Designing a minibinder against an XRE-family transcriptional regulator

The target was a DNA-binding transcriptional regulator from Chitinophagaceae, with an XRE-family helix-turn-helix domain. The site ran along its long C-terminal helix, a strip of hydrophobic side chains bordered by glutamates and lysines.

Target sequence: MTTTSMPEKVHQGRAVKRLREILHIKQDVLADALNISQQSISLLETKETIEPEQLEQIAKTLKVPVDAIKNFNEDAAINNIACNFNDNAAINYKPVFNPIDRWVEAMEENKRLYEALLKSEREKIALLEKMLAEKKK

Starting binder, 93 residues in three helices: QSPFIRTFDLAIELLEIDPDEESIELANSLLEDLKKFLRKRKELIDIFSSLAIFFPGDDDGDDAESFISELSEEYDYYLRRYNEFQRELDRLQ

Modelled complex:
């Protein structure tokens, strides 16, 4: 092992750009929060390392934990997806925080919950109506 | 039409006519079904609430918070239905 810094060194500008795009947040929102120009935000998003104070402000503005930026690994996430289409064990090995994926997952569970409820209710109505008819004879 | 309205009304009517063991067991299963629904709905509301901070209303939309508010209002409604139904079952037993 020649050095421990290279794959562990997240490209923070790229992480900020990707997280901002996933969250549908415009660059001028970050510019206003950091009190700098939108051009300066574009430059920050190309930098491999962002000053810790600015990174915390960015994290607050994006409403993500600062670790979501520091531990973001786009290349590892892409590589894991490409290698494990039918097995997500490698994906779980280095999880990438993605609030959009979490939101979609919760929406799908909410839909499943409601569909199961409606099916169960229709079945129970039919049973209850049958039992009532029998008892009223 | 609305979950836990028609079934509860039918169950109460059934028990008012004849509170036999089968009818009581079915009514209790309805109460348990609503309890399970409430628990799972609360978990989802908590998940959405924890995620809402990542979806601010930058475009003057309040989609996340409005959606969560609607779920919470529905949750409160069904919680009241649960308590009402439980009281009615206790009265009829």
């Amino acid at each position: 092992m020649t050095t421990t810094s290279m794959p562990e060194k997240v490209h923070q500008g790229r992480a900020v750009k990707r997280l901002r795009e996933i969250l549908h947040i415009k660059q001028d929102v970050l510019a206003d929060a950091l009190n700098i120009s939108q051009q300066s935000i574009s430059l920050l998003e190309t930098k491999e390392t962002i000053e810790p104070e600015q990174l915390e402000q960015i994290a607050k503005t994006l409403k993500v934990p600062v670790d979501a930026i520091k531990n973001f690994n786009e290349d590892a996430a892409i590589n894991n997806i490409a290698c494990n289409f039918n097995d997500n064990a490698a994906i779980n090995y280095k999880p990438v925080f993605n609030p959009i994926d979490r939101w979609v997952e919760a929406m799908e569970e909410n839909k499943r919950l409601y569909e199961a409820l409606l099916k169960s209710e229709r079945e129970k109505i039919a049973l209850l109506e049958k039992m009532l008819a029998e008892k009223k004879k | 039409q609305s979950p836990f309205i028609r079934t509860f009304d039918l169950a109460i009517e059934l028990l008012e006519i004849d509170p036999d063991e089968e009818s009581i067991e079915l009514a209790n299963s309805l109460l348990e079904d609503l309890k399970k629904f409430l628990r799972k709905r609360k978990e989802l509301i908590d998940i959405f609430s924890s995620l809402a901070i990542f979806f601010p209303g930058d475009d003057d939309g309040d989609d996340a918070e409005s959606f969560i508010s609607e779920l919470s209002e529905e949750y409160d409604y069904y919680l009241r239905r649960y308590n009402e139904f439980q009281r009615e079952l206790d009265r009829l037993q």

The binder's first helix lay along the target from Leu117 to Lys136. Its second ran back toward the target's Trp103, which was surrounded by binder residues including Phe48, Leu51, Phe55 and Phe67. All structures and outcomes here were computed, so they are plausible predictions that no experiment has checked. Each round began from the best design so far, called the template.

Round 1 tried F4A + E22L + L26Y + K40Y and was predicted to diminish binding sharply. In the template, the binder's Phe4 had rested on target Leu117 and Glu121, Glu22 on Met131, and Lys40 on Leu113. Binder Leu26 had nestled among target Leu127, Leu128 and Met131, where tyrosine may have been too bulky. The variant could not be placed reliably, however, so the cause remained open.

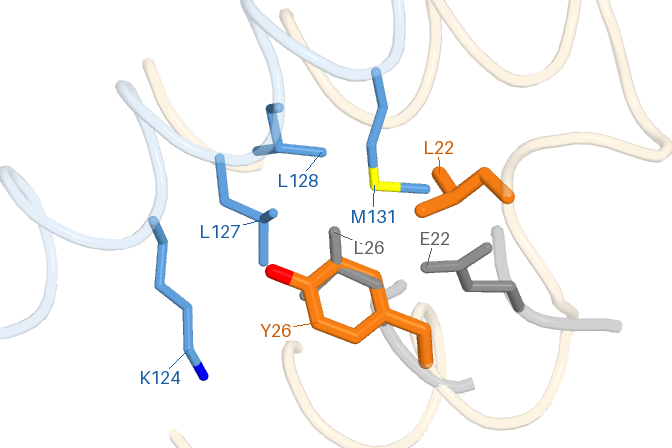
L26Y and E22L overlaid on the template's pose near target Lys124, Leu127, Leu128 and Met131, with old side chains gray, new ones orange and target residues blue. Throughout, dashed lines are the polar contacts of just the one model drawn; the description keeps to bonds found in a majority of the models.

Round 2, F4M + T7V + L30I + L44I, was predicted to boost binding. The binder's Val7 gave up threonine's hydrogen bond to target Glu121 and its contact with Leu128, but stayed against Glu121, Lys124 and Ile125. Binder Ile30 and Ala11 now reached that leucine, Ile44 traded target Ala106 for Leu113, and Met4 only grazed Glu121. Branched nonpolar side chains may have fitted this leucine-rich strip better, though no single substitution could be credited. All four entered the template.

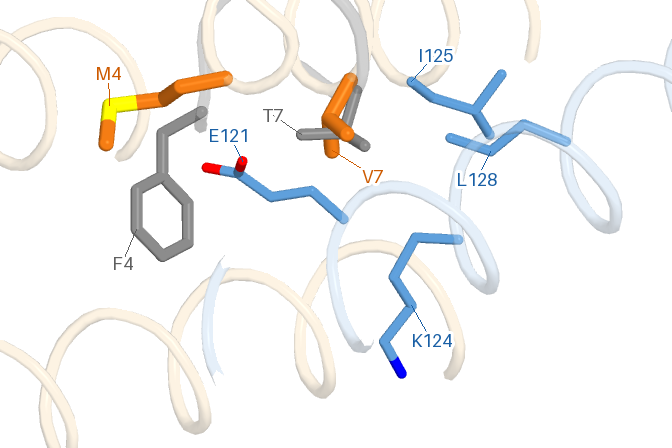
T7V and F4M beside target Glu121, Lys124, Ile125 and Leu128, with the old binder overlaid on the new pose.

In round 3, D20V left predicted binding about the same. This binder loop position lost its salt bridge to target Lys135, perhaps cheaply because the binder's Asp18 paired with the same lysine. The template kept its aspartate.

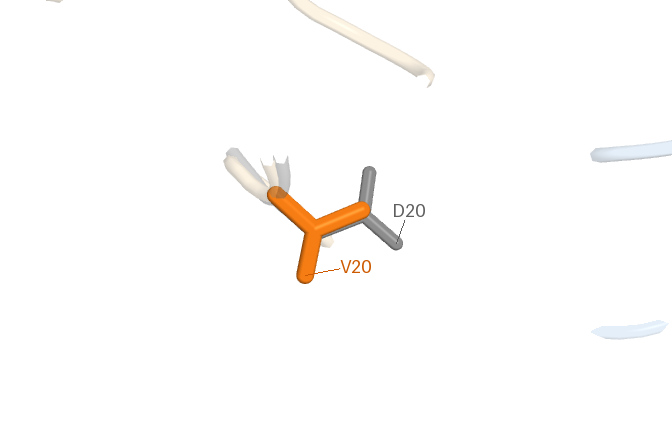
D20V, with no target residue near enough to draw.

F48P, in round 4, was predicted to diminish binding and was dropped. The binder's Phe48 had covered target Trp103, Ala106 and Met107, whereas proline made no lasting contact. That lost hydrophobic packing was the likely cause, and proline, lacking a backbone amide hydrogen, may also have disturbed the second helix.

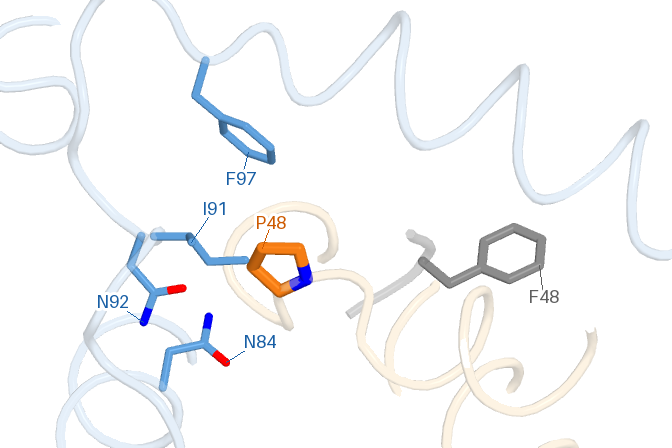
F48P with target Asn84, Ile91, Asn92 and Phe97.

Round 5 brought F55I, with no appreciable change in predicted binding. Isoleucine in this binder loop let go of target Pro99 but held Ile100 and Trp103, and the binder's Ile68 also met that tryptophan. An aromatic ring seemed dispensable here, but the template stood.

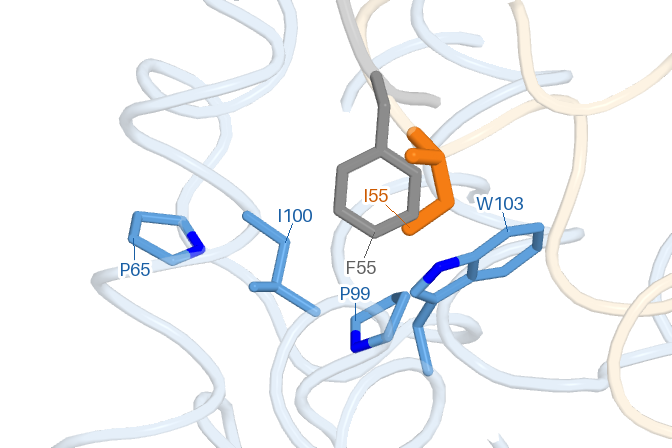
F55I with target Pro65, Pro99, Ile100 and Trp103.

Round 6 combined R6A + E13Y + S23N + F54L, a set predicted to diminish binding. The first two substitutions removed salt bridges to target Glu129 and Lys136, while binder position 23 remained marginal. The binder's Phe54 had touched target Leu19, Phe72, Phe97 and Pro99, and leucine retained only Pro99. The pose shifted too, separating binder Asp20 from target Lys135. Lost charge pairs and lost packing could both have contributed, and the set was discarded.

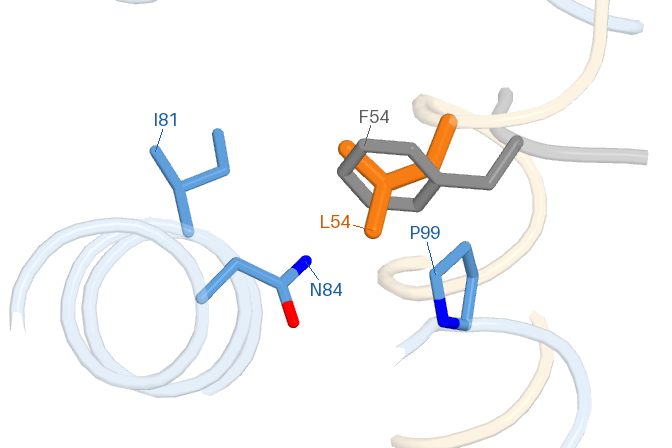
F54L with target Ile81, Asn84 and Pro99.

With P56L in round 7, predicted binding held steady. Unlike proline, the leucine reached target Lys63 and Val64, outside the long helix. Meanwhile, binder Phe55 and Phe67 lost contact with target Pro99 and Met107, respectively. Gains and losses may have cancelled, and the template was unchanged.

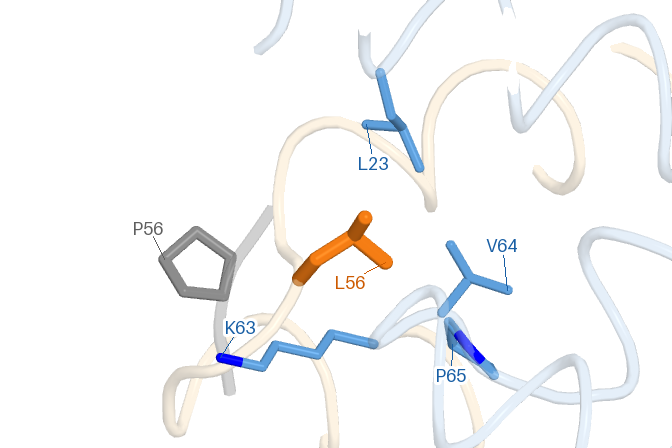
P56L with target Leu23, Lys63, Val64 and Pro65.

For round 8, L10F + D20E + F54N + F55Y, the prediction was greatly diminished binding. The binder's Phe10 kept leucine's target partners, Ile125, Leu128, Glu129 and Leu132, but Glu20 did not preserve the salt bridge to Lys135. At the other end, binder Asn54 came away from the target, and Tyr55 touched only Pro99. More polar side chains probably suited that hydrophobic patch poorly, although their effect was not isolated. None was retained.

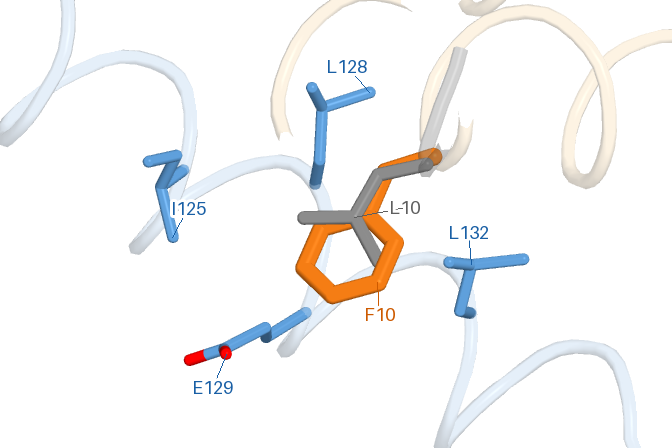
L10F among target Ile125, Leu128, Glu129 and Leu132.

Round 9, P3N, was essentially neutral for predicted binding. Near the binder's N-terminus, asparagine kept proline's contact with target Glu121 and added Ile125. That peripheral gain apparently mattered little, and proline stayed.

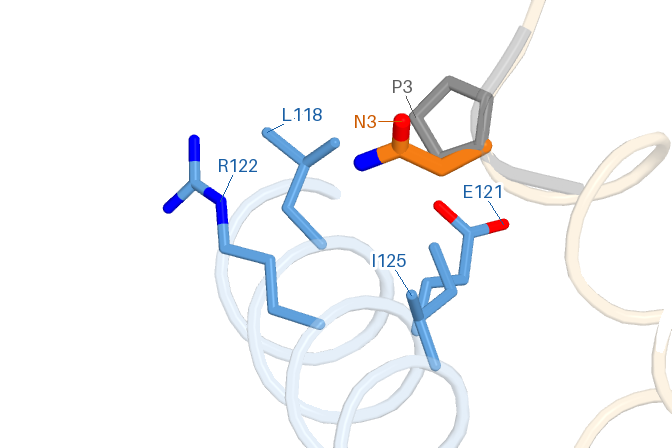
P3N with target Leu118, Glu121, Arg122 and Ile125.

Round 10 brought R41E, which was predicted to boost binding. The binder's Arg41 had hydrogen-bonded to target Asn110 and leaned on Leu113, whereas glutamate lay against Tyr114. Binder Phe37 and Tyr78 also closed onto this tyrosine, and Pro3 reached target Leu118. With no new salt bridge, the benefit plausibly came from the shorter side chain letting two helices gather around the ring. This variant became the template.

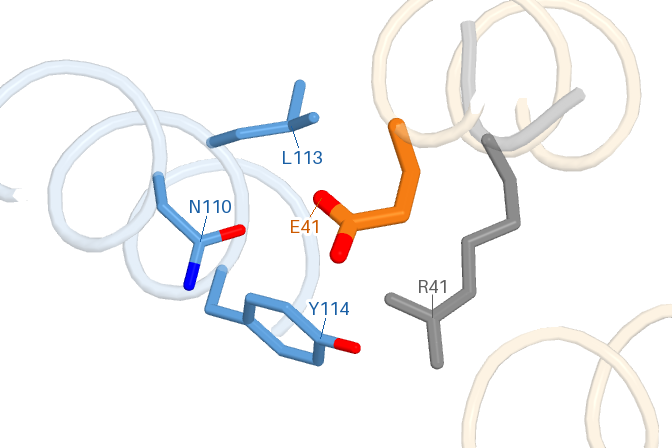
R41E with target Asn110, Leu113 and Tyr114.

In round 11, L10Y + K40L + F48L + E65H was predicted to diminish binding and was set aside. Binder positions 10 and 40 kept their partners, and His65 found target Pro65, but Leu48 fell short of Met107. The binder's Ala11, Phe67 and Tyr78 also lost target Leu128, Trp103 and Tyr114, respectively. Packing seemed to have loosened along the site, with no one substitution clearly responsible.

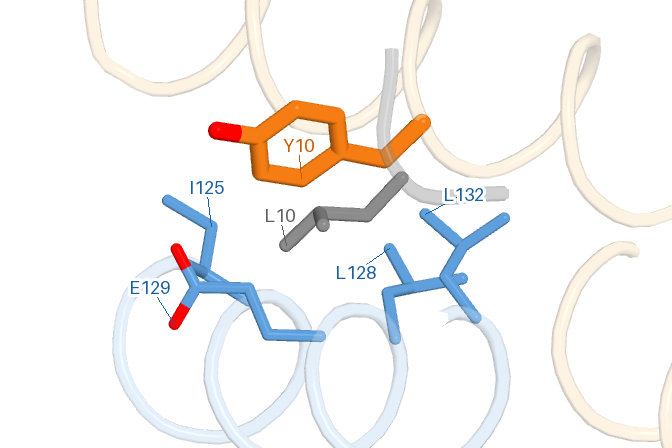
L10Y among target Ile125, Leu128, Glu129 and Leu132.

L89V made little difference to predicted binding in round 12. Neither side chain, late in the binder's third helix, engaged the target steadily, which probably explained the result. The template kept leucine.

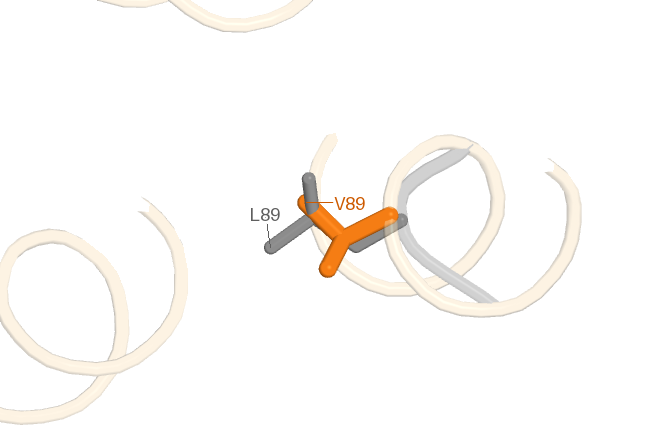
L89V, with no target residue within drawing distance.

Round 13 tested E13Y + D33E + K40R + F55L, and predicted binding stayed level. The binder's Glu33 kept the salt bridge to target Lys124 and added a hydrogen bond to Ser120, while Arg40 paired with target Glu109. Against this, binder Tyr13 lost the bridge to Lys136, and Leu55 held only Trp103. The exchanges may have balanced, and none was carried forward.

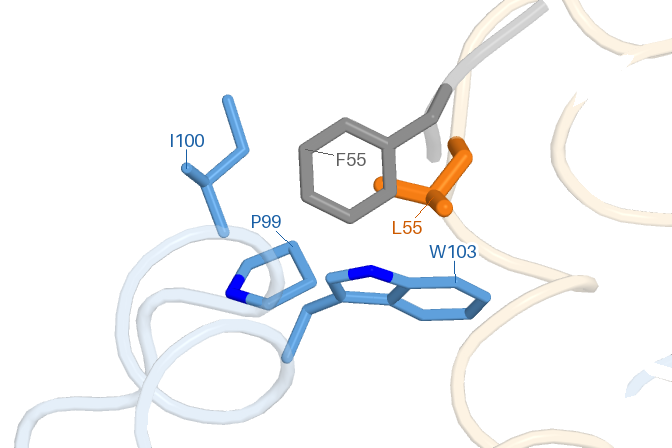
F55L with target Pro99, Ile100 and Trp103.

Round 14, V7N + E22M + A52F + I53T, was predicted to diminish binding severely, leaving the template in place. Binder Val7 had sat against target Glu121, Lys124 and Ile125, and Glu22 against Met131, while positions 52 and 53 had lacked stable contacts. Burying a polar asparagine may have been costly, but no dependable arrangement of the complex emerged to support that guess.

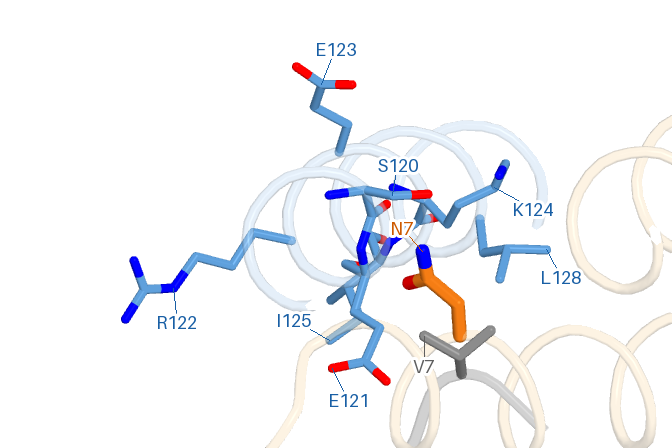
V7N overlaid on the template's pose near target Glu121, Lys124, Ile125 and Leu128.

In round 15, F48M left predicted binding much as it was and was not adopted. Methionine reached the same target residues as phenylalanine: Trp103, Ala106 and Met107. Considered alongside proline and leucine, it suggested that hydrophobic reach mattered more here than aromaticity.

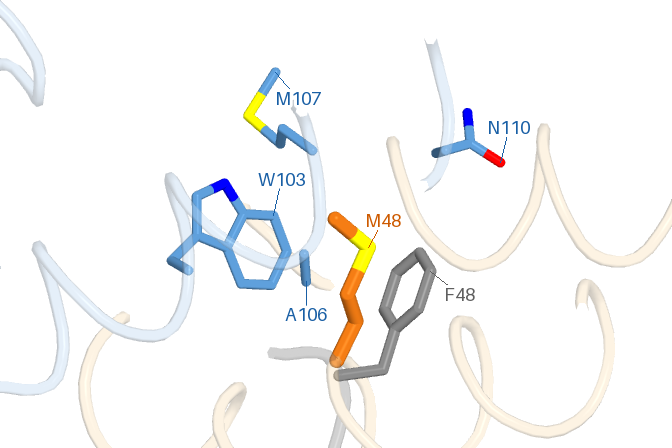
F48M with target Trp103, Ala106, Met107 and Asn110.

Round 16 introduced P3R + A11I + E13V + L34Y, with no real change in predicted binding. The pose shifted, and binder Tyr34 met target Leu117 and hydrogen-bonded to Glu121, while Ile11 stayed on Leu128. Binder Arg3 gained target Ile125 but approached the like-charged Arg122, and Val13 could not pair with Lys136. These costs may have offset the gains, and the template remained.

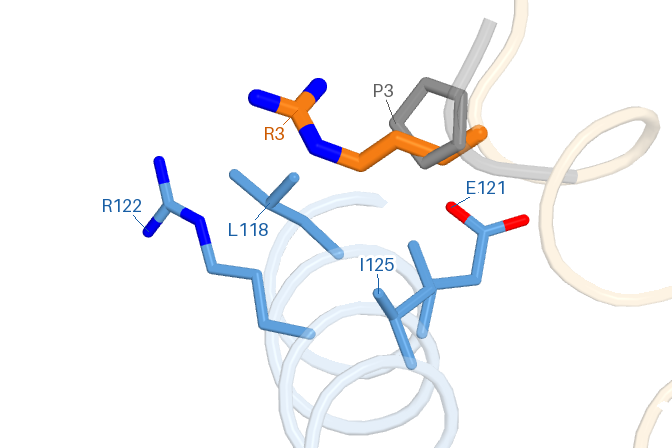
P3R with target Leu118, Glu121, Arg122 and Ile125.

The best design was therefore the one from round 10, carrying F4M + T7V + L30I + R41E + L44I. It was predicted to bind better than the start, and its interface was modelled with confidence.

Its sequence: QSPMIRVFDLAIELLEIDPDEESIELANSILEDLKKFLRKEKEIIDIFSSLAIFFPGDDDGDDAESFISELSEEYDYYLRRYNEFQRELDRLQ

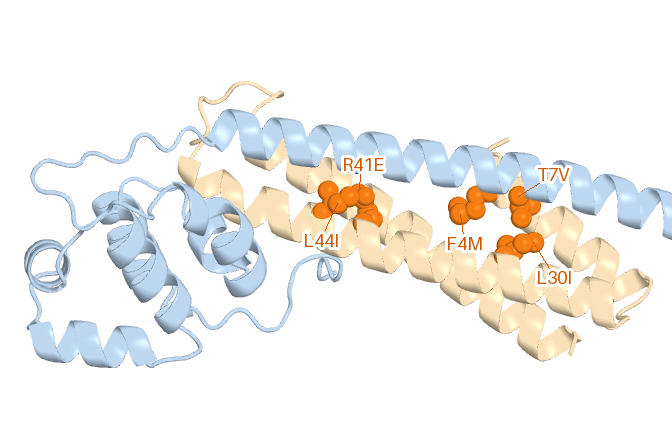
The whole final complex, with the target pale blue, the binder pale orange and side chains that differ from the start as orange spheres.

Overall, the predictions favored continuous hydrophobic packing along the target's helix. Around target Lys124 to Leu132, that meant aliphatic binder residues: Val7, Leu10, Leu14, Leu26 and Ile30. In the middle, it meant binder Ile44 on target Leu113, with Phe37, Glu41 and Tyr78 around target Tyr114. Near target Phe97 to Met107, it meant phenylalanine or methionine at binder position 48, phenylalanine at 54, and phenylalanine or isoleucine at 55. Salt bridges lined the edges, though those from binder positions 13 and 20 appeared expendable.

The predictions argued most directly against proline at binder position 48. They also cautioned against aromatic rings at 10 and 26, asparagine at 7, smaller residues at 54, and removing several salt bridges together, though those warnings rested on substitutions made in combination.